The target was a HutD family protein from Flavobacteriaceae.

Target sequence: MKITKVSKNALNPTIWDGGETFEYFIYPENALYVNRNFLFRISVATITKAPSIFTRFENYQRFLLMLNGDLHVYQNGTEAFYNPNTIFKFDSNDTIQSFSEGADFNFMVHKNAIAHMIQANNTQVLSNSFVFIFAKESMNLSINNHEYHLQPNDLLVINNEQQQEIQINLHAMAIIGYCNKI

Starting minibinder sequence: EELTEEEIKAIRKEARSLRRLDIREYKKYKKLAKRTGDPGQLRKYLKKMAKPVKRYQELTEKTKEESGH

Computed backbone of the complex, before any changes:
């Protein structure tokens, strides 16, 4: 089991008209966003102009959580609202217009993989081959009795190729995602 | 089939123009909604911008660039 920390301040964002995007993780390692050849991708976007139009991807599912502010969207013509406590799960090929500004967390996964994203502040027990933990605030946590400290906007990636049991003890609200590498 | 550099330039120029139009129209209708107290102004914006937004999505998909969420 290999655990890696990714900090926002160590990343170079992609700048676009209306915001910027920090790519925290992409798998496989040689995959590129533009090639649509990734199994999954983890990113944080900061949106400074409304409206914005989501980029569509065939064969992907997305989990999105606002890190600040509320999300106001039209999804395939249907109005919806999501606060920072509600994960927006959607088909990446949906037509989505957003009227919100702020930062959002994104977990994009190819539909060949079964993936989950949750918010939790209590003990989690998982055995997936890929697990991540994203800190919304400064926090301590333990993974199999080893202690970790995260700053806001830090991501921990757990590569668990042998699918060993992973016990995560949390002391603050965090975003947790998991899937199996295929 | 690969796009030429000139085709990519033209696509980007049109996409930027549509993006600017979308932002301007949204701000206009949002201001009208606030002034009149009519939340229906956003529905008018959506109807007016349906075709330009669809065109913008088509253009950005051709270049495969990150241009939003």
């Amino acid at each position: 089991m290999k655990i890696t920390k990714v900090s926002k301040n160590a990343l170079n964002p992609t700048i676009w008209d209306g915001g910027e995007t920090f790519e925290y993780f992409i798998y496989p390692e040689n995959a590129l966003y533009v090639n649509r050849n990734f199994l999954f991708r983890i990113s944080v976007a900061t949106i400074t102009k409304a409206p914005s139009i989501f980029t569509r991807f065939e064969n992907y599912q997305r989990f999105l959580l606002m890190l600040n502010g509320d999300l106001h969207v039209y999804q395939n013509g249907t109005e919806a609202f999501y606060n920072p406590n509600t994960i927006f799960k959607f088909d990446s090929n949906d037509t989505i217009q957003s009227f919100s500004e702020g930062a959002d967390f994104n977990f994009m996964v190819h539909k060949n993989a079964i993936a989950h994203m949750i918010q939790a502040n209590n003990t989690q027990v998982l055995s997936n081959s890929f697990v991540f933990i994203f800190a919304k605030e400064s926090m301590n946590l333990s993974i199999n009795n080893h202690e970790y400290h995260l700053q806001p906007n830090d991501l921990l990636v757990i590569n668990n190729e042998q699918q060993q049991e992973i016990q995560i003890n949390l002391h603050a609200m965090a975003i947790i995602g998991y899937c199996n590498k295929i | 089939e690969e796009l030429t550099e000139e085709e990519i330039k033209a696509i980007r120029k049109e996409a930027r123009s549509l993006r600017r139009l979308d932002i301007r129209e949204y701000k206009k209708y949002k201001k009208l909604a606030k002034r009149t107290g009519d939340p229906g102004q956003l529905r008018k914006y959506l109807k007016k911008m349906a075709k330009p937004v669809k065109r913008y999505q088509e253009l950005t998909e051709k270049t495969k660039e990150e241009s939003g969420h």

All structures and effects on binding described here were computed predictions, not measurements.

The first design combined R19H and L42A. In the binder's first helix, R19 hydrogen-bonded to the backbone of target D17 and P51; in the second, L42 packed against target F99. With both changes introduced, predicted affinity fell, and the starting sequence remained the baseline. H19 still bonded to both target residues, whereas A42 made no steady contact. Neither change could be blamed individually.

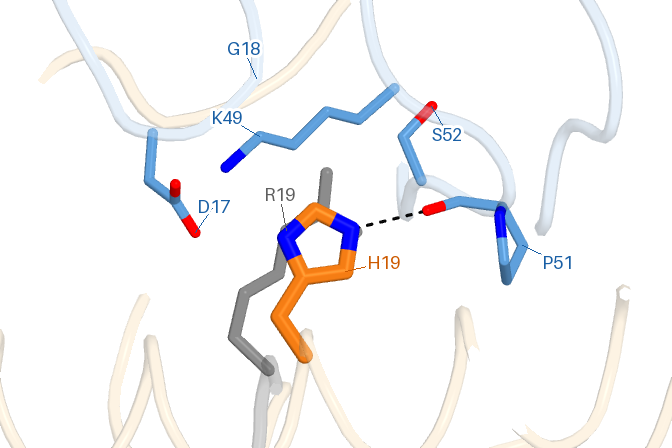
R19H beside target D17, P51 and S52, with the old side chain gray, the new one orange and target residues blue. In every panel, a dashed line is a polar contact in that particular model; the discussion ignores those that don't recur across predictions.

Next, Q57M replaced a second-helix glutamine that rested on target I53. The change was a large setback for predicted binding. The binder could no longer be placed confidently, so no contacts were available to explain the loss.

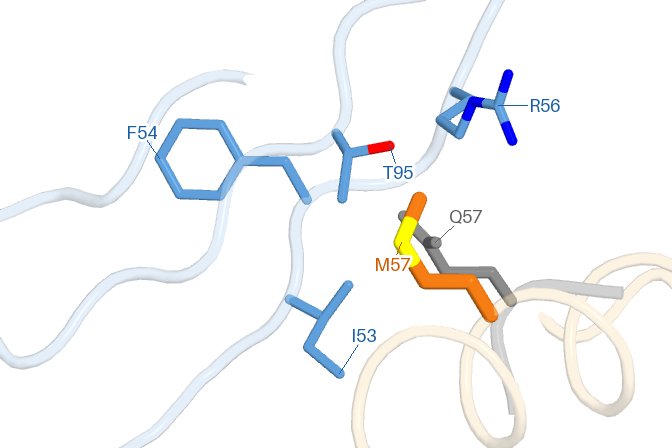
Q57M with target I53, R56 and T95.

Y26L altered a first-helix tyrosine lying against target A50, P51 and F99. The design was predicted to bind about as well as the baseline, which was retained. Leucine reached the same three residues, suggesting that this nonpolar patch needed neither the ring nor its hydroxyl.

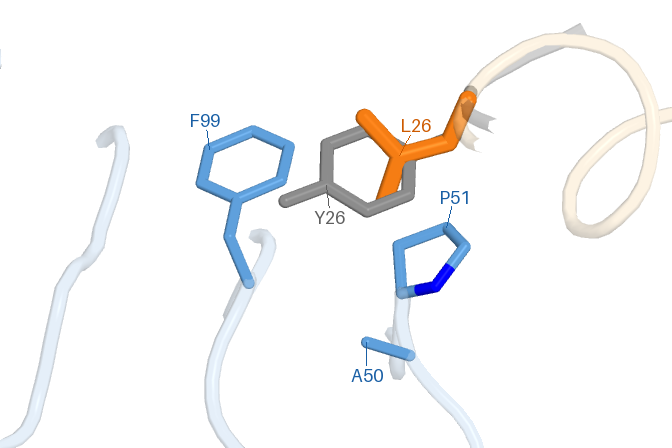
Y26L with target A50, P51 and F99.

L42E put an acid in place of the leucine touching target F99. Modelled affinity dropped, and the change was discarded. E42 found no steady partner, and binder Y45 lost target F99, although other contacts formed nearby. A charge was probably ill suited to this aromatic neighborhood.

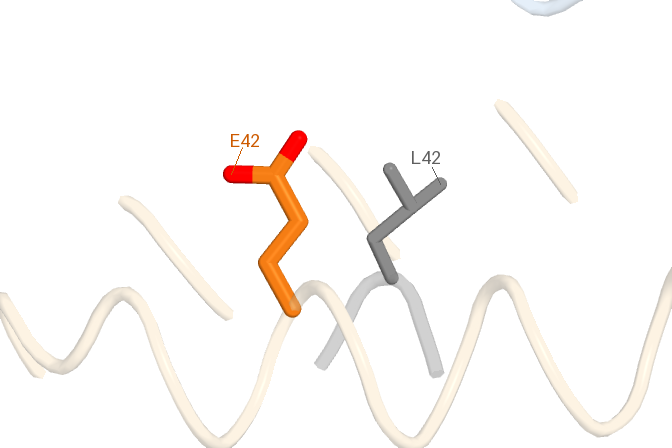
L42E, with the old binder laid onto the new pose and no target residue close enough to draw.

E61D shortened a second-helix acid that packed against target R56 and formed a salt bridge with it. This improved predicted binding and became the baseline. D61 kept the bridge, binder Q57 now packed against that arginine, and binder S67 hydrogen-bonded to target T55. The shorter acid may have held the charge pair while letting its neighbors settle closer.

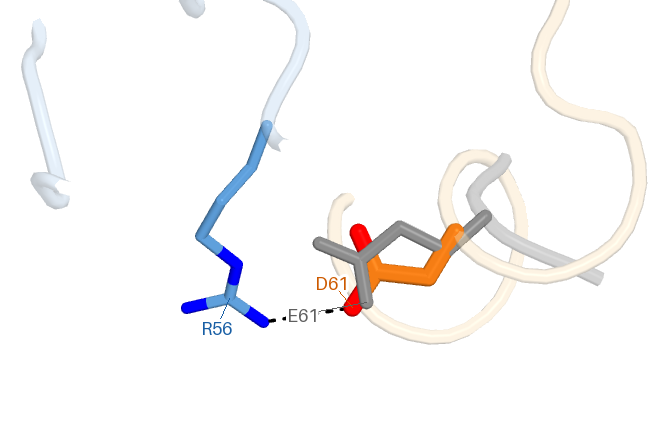
E61D with target R56.

L42A was then tried alone, trimming the side chain that met target F99. The computed result matched the baseline, and leucine stayed. A42 only grazed target Y74, while binder Q57 gained contact with target T95. Packing from position 42 onto F99 appeared dispensable in this background.

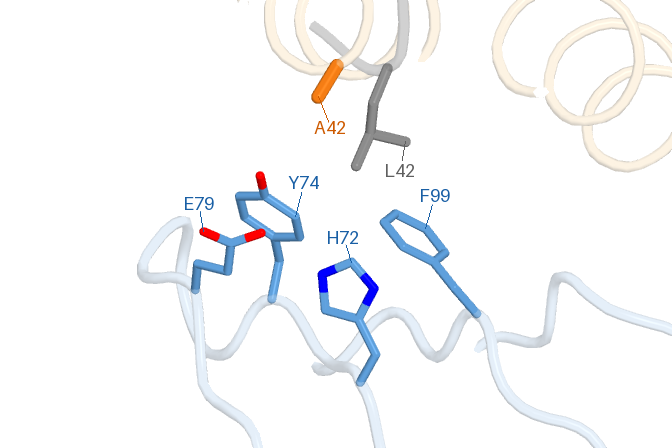
L42A with target Y74, E79 and F99.

L46M changed a second-helix leucine that leaned on target Y74. Predicted affinity held steady, so it was not adopted. The flexible methionine also reached target Q97 and F99, but binder E66 lost target T14. Touching more residues did not in itself bring a gain.

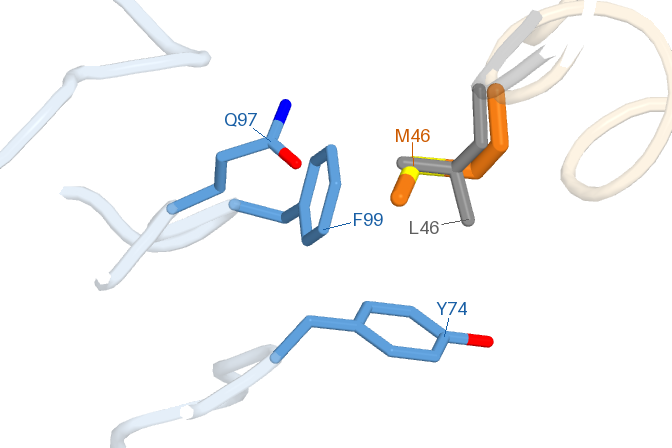
L46M with target Y74, Q97 and F99.

The next design paired R19Y with S67H. Binder R19 now bonded to the backbone of target D17, K49 and P51, while S67, in the C-terminal tail, bonded to target T55. The pair was a severe setback for predicted binding and was dropped. No reliable binding arrangement emerged. Either ring might have disrupted these hydrogen bonds, but their effects could not be separated.

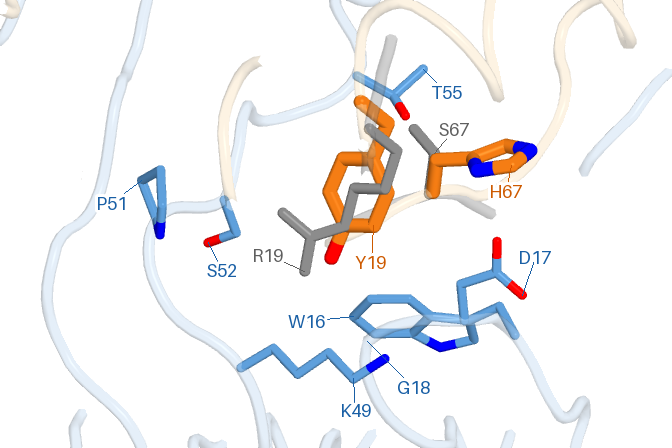
R19Y and S67H with target D17, K49, P51 and T55.

R19H and Q57M were then combined, replacing the arginine that bonded to the target backbone and the glutamine against target I53 and R56. The design improved on the baseline in predicted binding and replaced it. H19 bonded to the backbone of target D17 and P51 and to the D17 side chain, while M57 packed against target I53, R56 and T95. Both changes had appeared in poorer designs, so their value apparently depended on context, perhaps on each other or on D61. Neither could be credited alone.

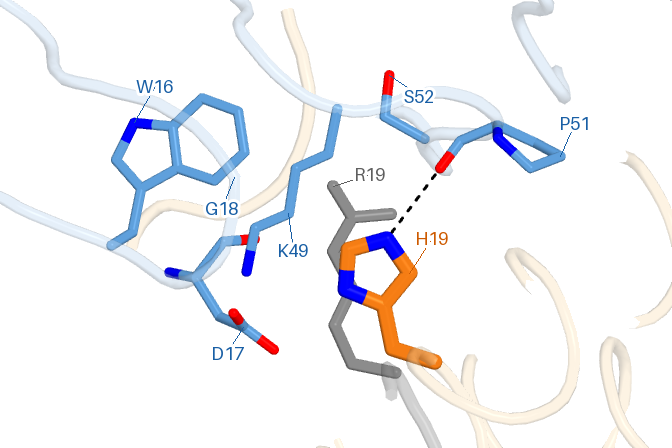
R19H with target D17, K49, P51 and S52.

E65T and E66Y both altered the tail. E65 had only brushed the target, whereas E66 lay against target T14, W16, T21 and Y33 and formed a salt bridge with target R41. Together they lowered predicted affinity and were set aside. T65 packed on target V34, but Y66 made just marginal contact with target W16. Losing the salt bridge was a plausible cause, though it was not tested separately.

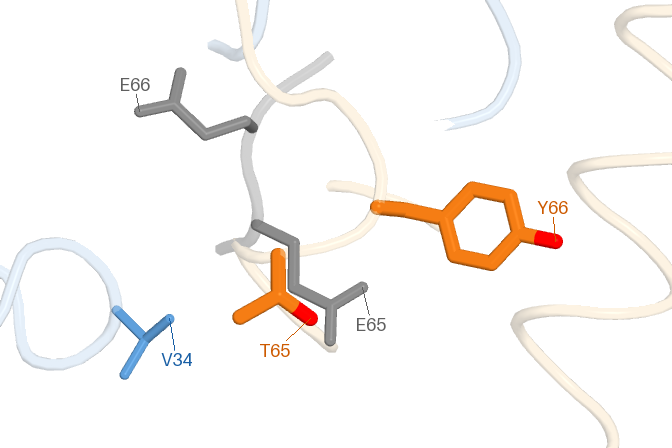
E66Y and E65T with target V34, the old binder laid onto the new pose.

D22I replaced a first-helix aspartate that sat against target P51. The change benefited predicted binding and was carried forward. I22 covered both P51 and I53 of the target, binder Y45 gained packing on target Q97, and binder S67 and G68 bonded to the backbone of target I53. A branched hydrocarbon probably suited this nonpolar surface better than a carboxylate, which is costly to remove from water.

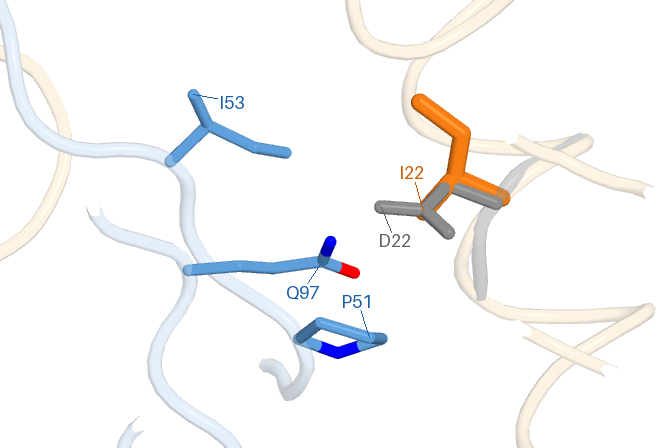
D22I with target P51, I53 and Q97.

K13E reversed the charge of a first-helix residue with no steady target contact. Predicted binding was about level with the baseline, which stood. E13 likewise had no steady partner, consistent with a position outside the interface.

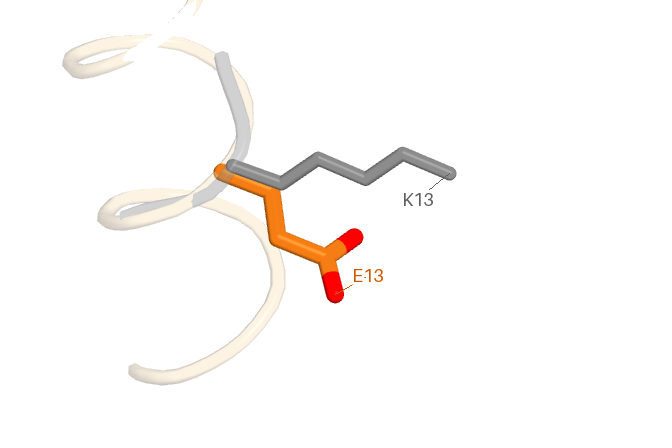
K13E, with no target residue close enough to draw.

L42K placed a positive charge where leucine met target F99. Computed affinity declined, and leucine was kept. K42 formed a salt bridge with target E79, but binder H19 lost contacts with target D17, and binder Y45 lost its hydrogen bond to target Q97. Since alanine alone had been tolerated and glutamate had not, this position seemed more sensitive to charge than to lost bulk.

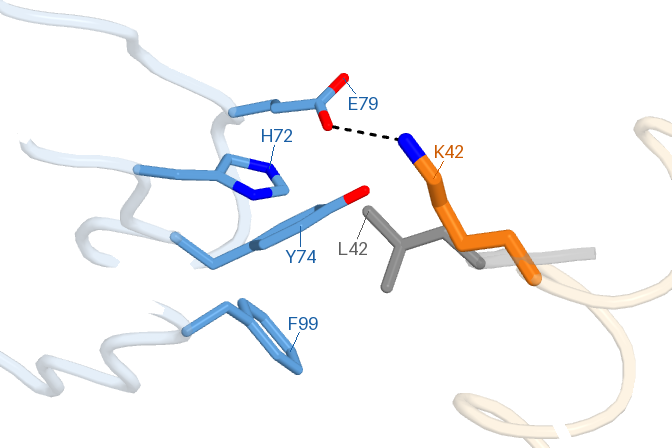
L42K with target Y74, E79 and F99.

I22W enlarged the binder residue covering target P51 and I53. It was a major setback for predicted binding and was rejected. W22 additionally reached target S52 and Q97, but binder Y45 lost Q97 and binder L42 lost target F99. The large indole probably displaced the second helix from its contacts.

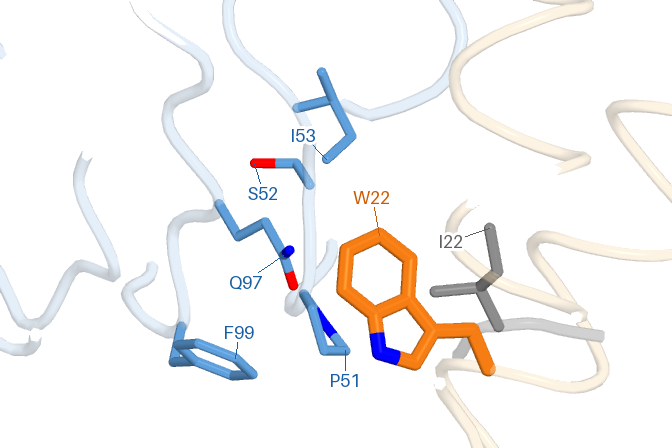
I22W with target P51, S52, I53 and Q97.

H69N changed the binder's terminal residue, which nestled among target I47, F54, L64, M66 and L71 and hydrogen-bonded to target R62, S98, D104 and N106. The design was predicted to be on a par with the baseline, so histidine remained. N69 packed against only I47 and F54 but still bonded to R62, D104 and N106, and added a backbone bond to target T55. These polar contacts may have compensated for the reduced packing.

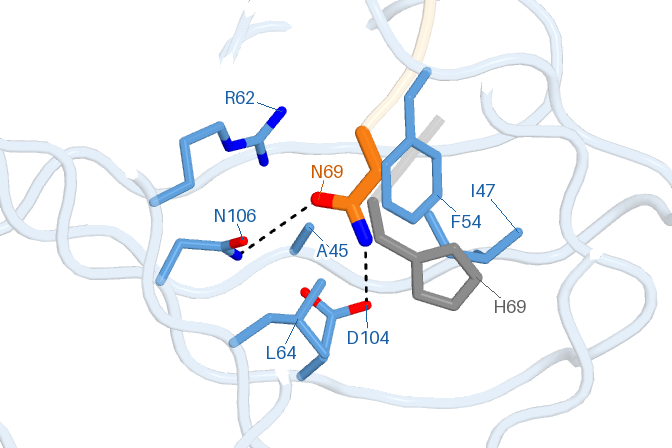
H69N with target I47, F54, R62, D104 and N106.

The best design overall carried R19H, D22I, Q57M and E61D. It was predicted to bind far better than the starting sequence, with a confidently modelled interface.

Final sequence: EELTEEEIKAIRKEARSLHRLIIREYKKYKKLAKRTGDPGQLRKYLKKMAKPVKRYMELTDKTKEESGH

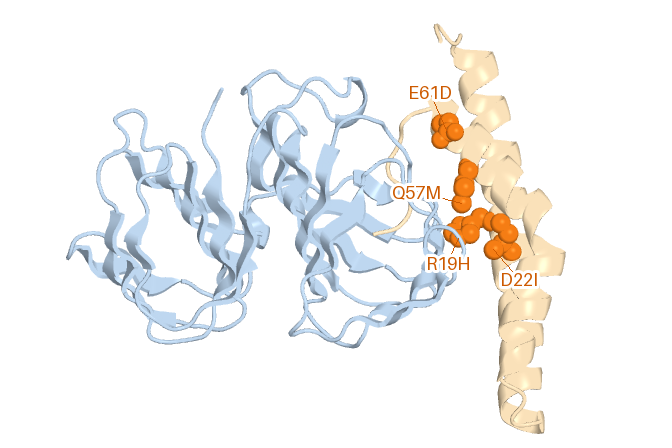
The final complex, with the target pale blue, the binder pale orange and the side chains that differ from the start as orange spheres.

For this target, the predictions favored nonpolar side chains of moderate size over its P51, I53 and F99 surface. Binder position 22 did best with isoleucine, ahead of aspartate and far ahead of tryptophan. Position 26 accepted tyrosine or leucine, position 46 leucine or methionine, and position 42 leucine or alanine but neither charge tried. Binder Y45 against target Q97 and F99 appeared worth protecting, since three poorer designs disturbed it.

Around that surface, the predictions favored a short acid at binder position 61 facing target R56. Histidine at 19, bonding to target D17 and P51, and methionine at 57, against target I53, were favored only as a pair alongside D61. In the tail, the best design kept E66 against target R41, S67 and G68 along the target backbone, and H69 near target D104, where asparagine served about equally. The things to avoid were charge at 42, excess bulk at 22, the paired changes tried at 19 and 67 or at 65 and 66, and new contacts gained at the expense of established ones.